A lone lysine stands out among the mostly nonpolar residues of this site on a glycosyl transferase family 3 domain-containing protein from Wenzhouxiangella sp. AB-CW3.

Target sequence: MGVLFPRRCPVSASCFRGMRTMFNLLGPLTNPALAPNQVLGVFSVDLVRPMAEVMGKLGSRHVMVVHSRDGLDEISPAAHTLVAELKDGEISEYELDPARFGQIAESLKDLAVADAAASLAIIESVLGGQSGPGHAMIALNAGAAIHVSGRADSLAEGIARASEILYQGRALERLRRYAERSQNL

Starting design, a 67-residue helical minibinder: QTVEEVMALHFDRMTKISLNALKMLSDARDKNGPITQEDLQKAMAKFQADGGEEMAEFQKKMAKAMQ

Structure prediction before any mutation:
């Protein structure tokens, strides 16, 4: 549904999620040096650079702030994604082309789901090793999380490792572990 | 107002509300050094208040546009 009507994306949910994530990371911590490394999706291209700047001022060491040109607040396999990457006080801005990582999809239509059961089936299929648009979507985003956690020296290495873990069919525990460690470093 | 116009306005307003909250944190950091819990609470409260008002207006306008 959302992919078929890109101008009707769930803007309110996306913008609240992005800002809620930032506040949740900072609310219990008054020490900016403990702010976690992460990938942050934003609902508007206008928020990409400003969000990275604020995260840097608040002490984050490695953050990727992302918005896809097809309107997602995630890294997209179907379009380029705008990135502001903060690392150790320095921000670089670039477009991420998913084809350069071999993680492409012609369309996200097959990922547009009617209910929670269909969503779970897609996720379980991908975590079980199924190839396709779902694999590409998860590999790009999990790979970015692996990279910002410091477990991979480059985005390309992080994405390759995420894809390999997914194809092994036992991915959930391994990817959750990496994501949890990135928030605690 | 059409559905498309209501959506576009909502998108624009939520962007500005979000940018304002980010500016509040940036300004507090630039002015006072380390961000305090009070600074975070002020920015969060402002975002939630402005966002809540915009959500209420968006829902009313969308209901009218869909009639």
């Amino acid at each position: 549904m959302g992919v078929l009507f890109p101008r009707r994306c769930p803007v309110s949910a996306s913008c609240f999620r992005g800002m809620r994530t930032m506040f949740n990371l900072l609310g219990p911590l008054t020490n900016p040096a403990l702010a976690p490394n992460q990938v942050l999706g934003v609902f508007s291209v206008d928020l990409v650079r400003p969000m990275a700047e604020v995260m840097g001022k608040l002490g984050s060491r490695h953050v990727m702030v992302v918005h896809s040109r097809d309107g997602l607040d995630e890294i997209s396999p179907a379009a380029h994604t705008l990135v502001a990457e903060l690392k150790d006080g320095e921000i670089s801005e670039y477009e991420l082309d998913p084809a350069r990582f071999g993680q492409i999809a012609e369309s996200l239509k097959d990922l547009a789901v009617a209910d929670a059961a269909a969503s779970l089936a897609i996720i379980e299929s991908v975590l079980g090793g199924q190839s396709g648009p779902g694999h590409a979507m998860i590999a790009l985003n999990a790979g970015a999380a692996i990279h910002v956690s410091g477990r991979a020296d480059s985005l390309a290495e992080g994405i390759a490792r995420a894809s390999e873990i997914l194809y092994q069919g036992r991915a959930l525990e391994r990817l959750r572990r990496y994501a949890e460690r990135s928030q605690n470093l | 107002q059409t559905v498309e116009e209501v959506m576009a306005l909502h998108f624009d307003r939520m962007t500005k509300i979000s940018l304002n909250a980010l500016k509040m944190l940036s300004d507090a950091r630039d002015k006072n050094g380390p961000i305090t819990q009070e600074d975070l609470q002020k920015a969060m409260a402002k975002f939630q208040a402005d966002g809540g008002e915009e959500m209420a207006e968006f829902q009313k306008k969308m209901a009218k546009a869909m009639q």

All structures and binding outcomes here are computational estimates, and none has been measured. Each mutant is compared with its parent, the best design so far, and only improvements are carried forward.

Is the L40A mutant predicted to bind better than its parent, worse, or the same?

Prediction: Worse. L40, on the binder's second helix, rests against target L26. Alanine probably leaves that hydrophobic contact unfilled, though the mutant cannot be placed reliably on the target.

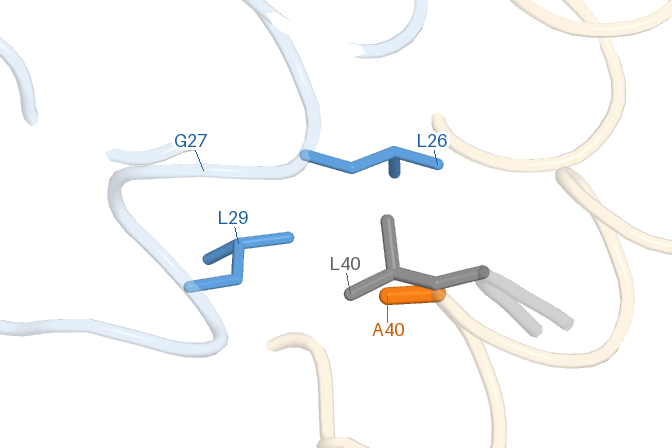
L40A near target L26, G27 and L29, with the old side chain gray, the new one orange and target residues blue. Each close-up shows one of several predicted models, with close polar atoms joined by dashes; only those that persist from model to model count as bonds in the text.

Is T15V expected to bind less well than the parent?

Prediction: Yes, less well. T15, on the binder's first helix, lies against target D46. Valine swaps a hydroxyl for a methyl group, which may suit an acidic neighbor poorly, but its own contacts are uncertain.

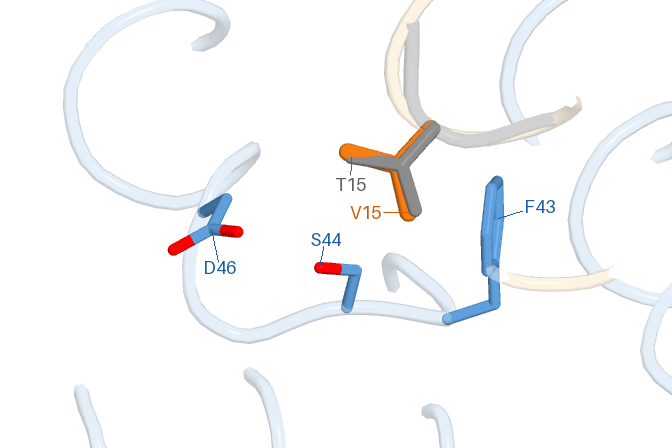
T15V laid onto the parent's pose, beside target F43, S44 and D46.

Is modelled binding diminished in L22M?

Prediction: Yes, diminished. L22, on the binder's first helix, nestles among target M19, M22, P50, M51 and V54. No dependable binding arrangement emerges with methionine, suggesting that leucine's branched shape matters as well as its hydrophobicity.

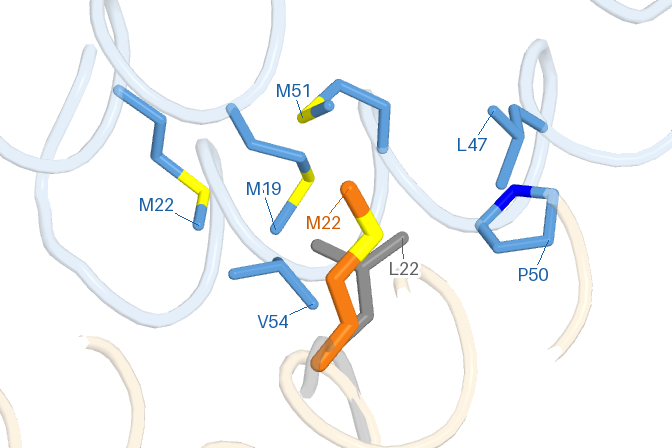
L22M laid onto the parent's pose, among target M19, M22, P50, M51 and V54.

How does A21E compare with the parent in predicted binding?

Prediction: Worse. A21, on the binder's first helix, only grazes target M19. The mutant's placement is unclear, but a larger, charged side chain is plausibly unwelcome beside this oily surface.

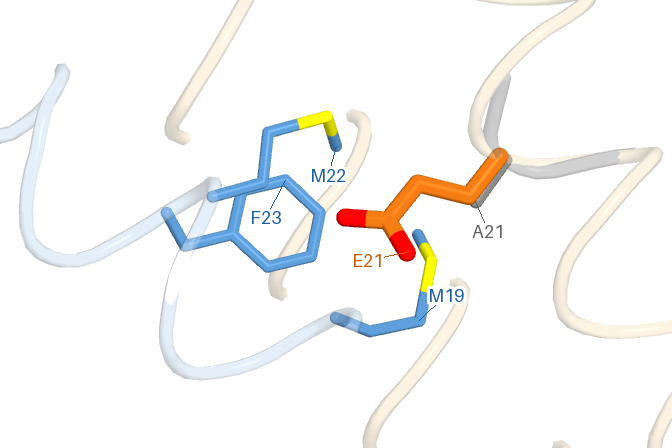
A21E laid onto the parent's pose, near target M19, M22 and F23.

Does L22Y bind less well than the parent in the model?

Prediction: Yes, less well. Leucine fits the hydrophobic patch around target M51, whereas the tyrosine mutant finds no convincing position. The rigid ring and its hydroxyl may be hard to accommodate.

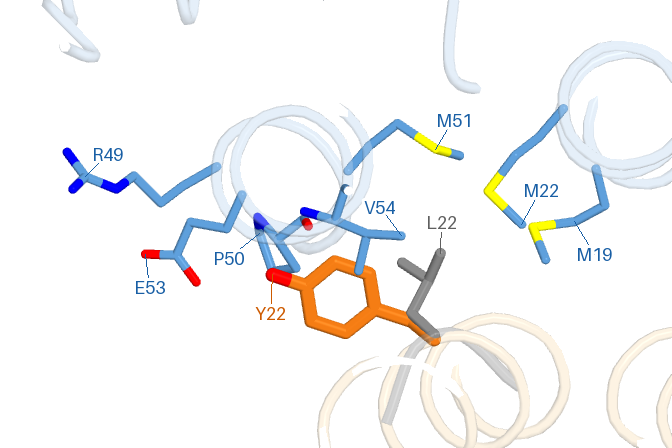
L22Y laid onto the parent's pose, near target M22, P50, M51, E53 and V54.

Does M7E diminish predicted binding?

Prediction: No; it is greatly enhanced. M7, on the binder's first helix, has no consistent partner, while glutamate meets target S14 and the binder shifts position. A polar side chain may suit this spot better, although that contact alone hardly explains so large a gain. M7E is carried forward.

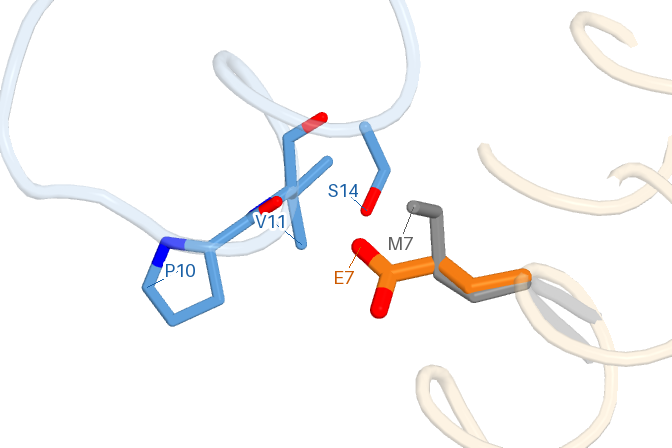
M7E near target P10, V11 and S14, with the old binder laid onto the new pose.

Is adding F11H better, worse or neutral for computed binding?

Prediction: Better. Like phenylalanine, histidine at this first-helix position lies against target F43 and S44, but it also hydrogen-bonds to the F43 backbone. The binder moves again: its T15 gains a hydrogen bond to target S44, while its L25 leaves target V54. The new polar pairings probably account for the improvement, and the parent becomes M7E+F11H.

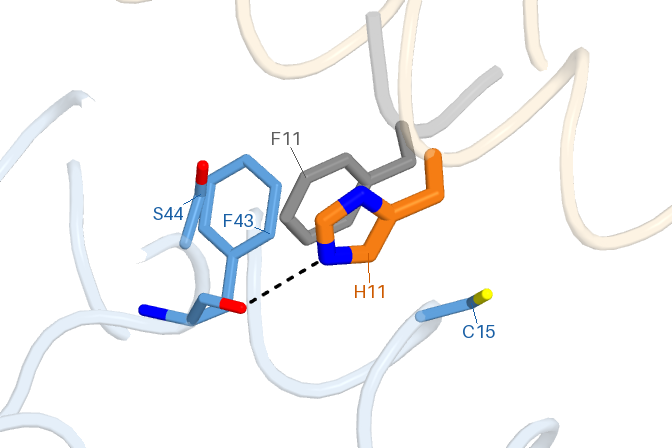
F11H beside target C15, F43 and S44.

Is S18L predicted to bind less well than this parent?

Prediction: Yes, far less well. S18, on the binder's first helix, touches target L47, and leucine also reaches target T21, M22 and F43. Meanwhile, binder T15 trades target D46 for L47, and binder L22 loses target P50. Leucine seems to win its contacts by disturbing those of its neighbors.

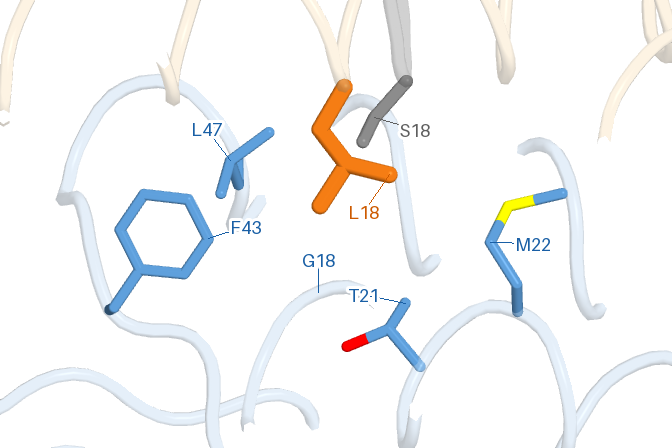
S18L among target T21, M22, F43 and L47.

Is computed binding diminished in T15I?

Prediction: Yes, diminished. Isoleucine still touches target S44 and D46 and adds F43, but cannot make threonine's hydrogen bond to S44. Binder H11 also loses its backbone hydrogen bond and its contact with target S44, although binder L25 regains target V54. Together with T15V, this points to a role for the hydroxyl.

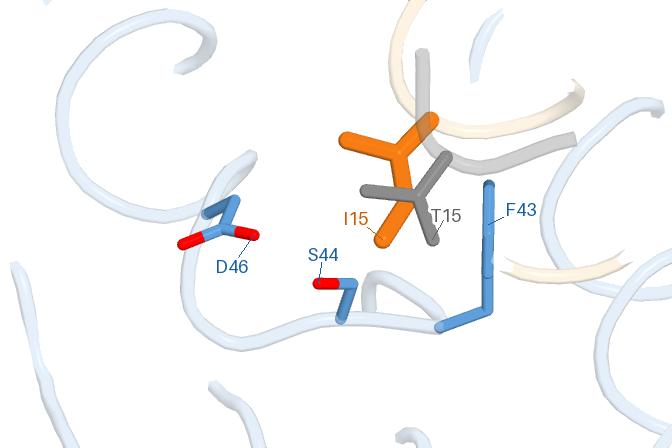
T15I beside target F43, S44 and D46.

Is L22F expected to bind better than the parent, worse, or the same?

Prediction: Far worse. Phenylalanine keeps leucine's contacts with target P50, M51 and V54 and adds target M22, L25 and L47. These contacts do not explain the drop, but with methionine and tyrosine also losing, the patch appears to prefer leucine's size and shape.

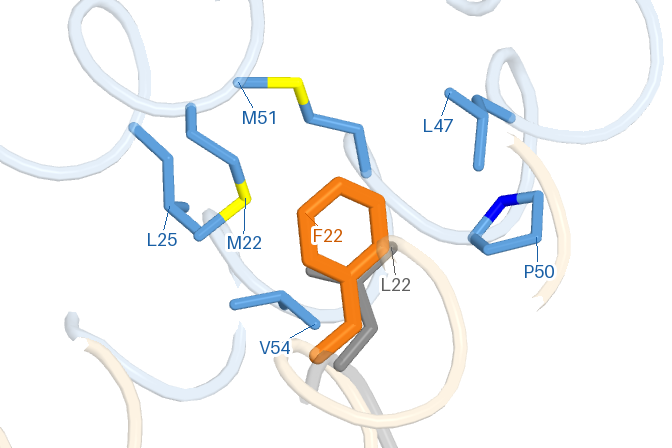
L22F among target M22, L25, L47, P50, M51 and V54.

Does the model have E7A binding less well than the parent?

Prediction: Yes, less well. In this parent, binder E7 merely brushes target V11 and S12. Alanine settles against V11, and binder L40 gains target T30, so lost packing is an unlikely cause. Glutamate's length or polarity may be what is missed.

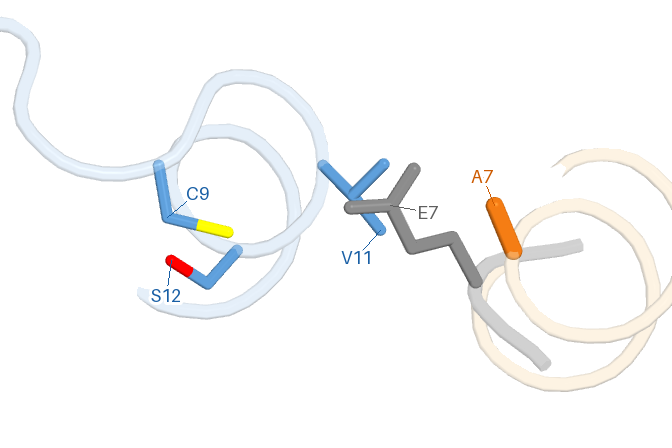
E7A near target C9, V11 and S12.

Is predicted binding diminished in S18W?

Prediction: No, it is essentially undiminished. Where serine meets only target L47, tryptophan also spreads over target T21, M22, L25, F43 and M51. Unlike leucine, it costs no contacts elsewhere, which may be why its bulk is tolerated. The extra coverage brings no clear gain, so serine stays.

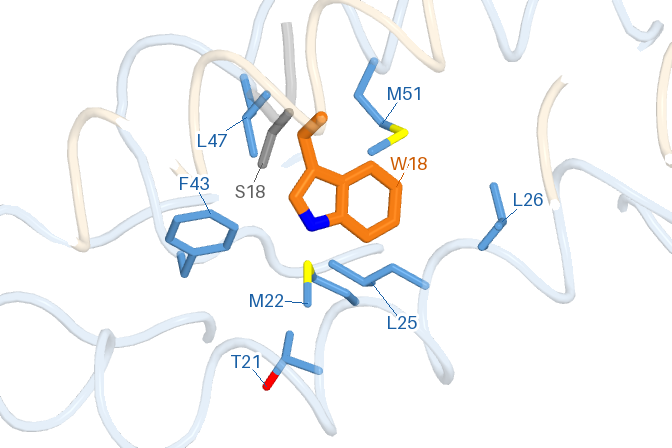
S18W among target T21, M22, L25, F43, L47 and M51.

Does H10I make modelled binding better, worse, or no different?

Prediction: About the same. H10, on the binder's first helix, leans on target C15, while isoleucine only skims target V11 and C15. Binder H11 picks up target V11 and binder Q48 picks up target F23, perhaps compensating. The parent keeps histidine.

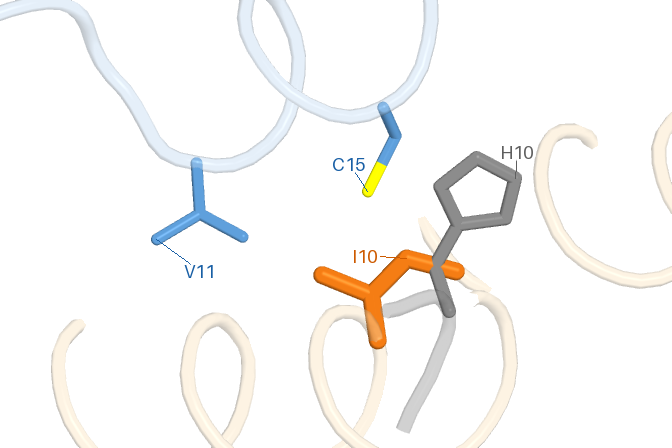
H10I beside target V11 and C15.

Is R29Y expected to bind less well than the parent?

Prediction: No, it binds better. Both side chains at this first-helix position lie against target K57, but tyrosine offers the lysine a neutral ring, probably relieving repulsion between positive charges. Binder L25 regains target V54 and the binder's loop residue I35 reaches K57, while binder M44 loses target F23. The parent becomes M7E+F11H+R29Y.

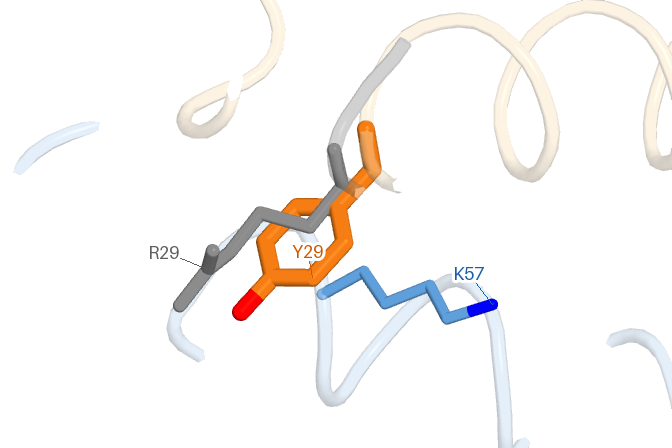
R29Y beside target K57.

Does Y29V diminish computed binding?

Prediction: No, it is about the same. Valine still touches target K57. The binder shifts, its I35 losing K57 while its M44 and Q48 meet target F23. Since no ring seems necessary, the gain from R29Y more likely comes from removing arginine. Tyrosine is retained.

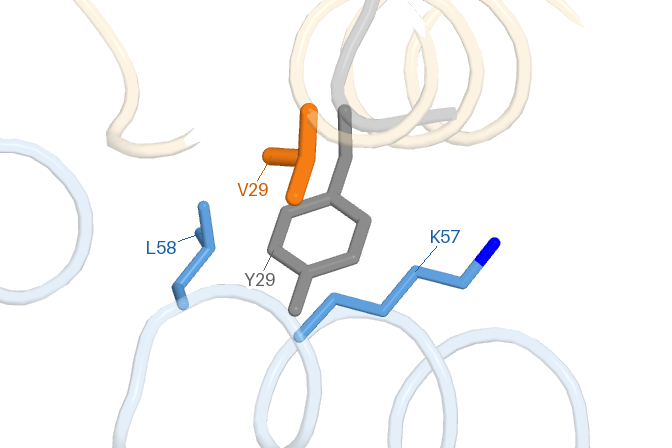
Y29V beside target K57 and L58.

Is E7Q predicted to bind better than the parent, worse, or the same?

Prediction: About the same. Binder E7 now rests on target P10, whereas glutamine has no lasting partner. With glutamine matching glutamate, and methionine and alanine falling short of it, a long polar side chain seems to matter more than charge or any particular contact. Glutamate stays.

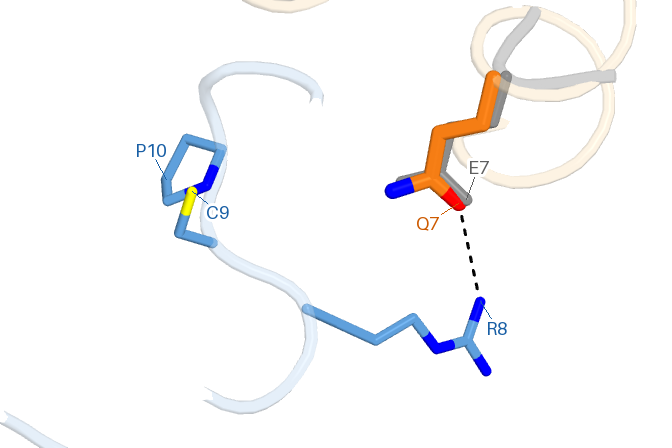
E7Q near target R8, C9 and P10.

The best design overall is M7E+F11H+R29Y, which has a confidently modelled interface and is predicted to bind far better than the starting design.

Final sequence: QTVEEVEALHHDRMTKISLNALKMLSDAYDKNGPITQEDLQKAMAKFQADGGEEMAEFQKKMAKAMQ

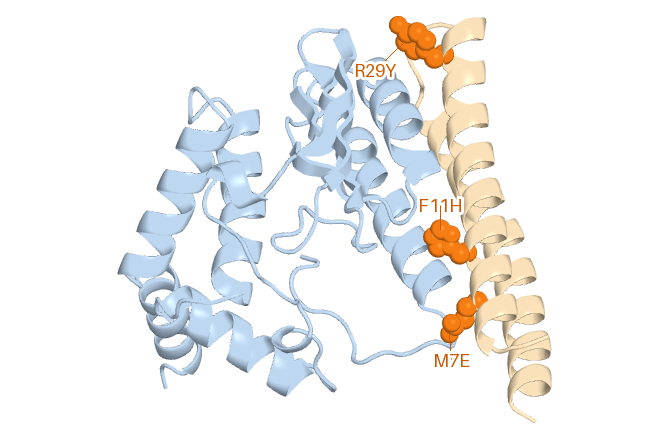
The whole final complex, with the target pale blue, the binder pale orange and the side chains of M7E+F11H+R29Y as orange spheres.

Against this target, the predictions favor a hydrophobic center flanked by polar contacts. Binder L19, L22 and L25 cover the patch formed by target L47, P50, M51 and V54, with leucine preferred at position 22. On the second helix, binder L40, M44 and F47 cover target L29, M22 and M19.

On one flank, the predictions favor binder H11 and T15, which hydrogen-bond to the target's F43 backbone and S44, along with a long polar residue at binder position 7. On the other, target K57 takes a hydrogen bond from binder S26 and a salt bridge from binder D30, and appears to prefer an uncharged neighbor, tyrosine or valine, at binder position 29.

The binder substitutions that the predictions disfavor are methionine or alanine at 7, valine or isoleucine at 15, glutamate at 21, methionine, tyrosine or phenylalanine at 22, and alanine at 40. Position 18 accepts serine or tryptophan but not leucine, and there, as at 22, touching more of the target does not by itself improve predicted binding.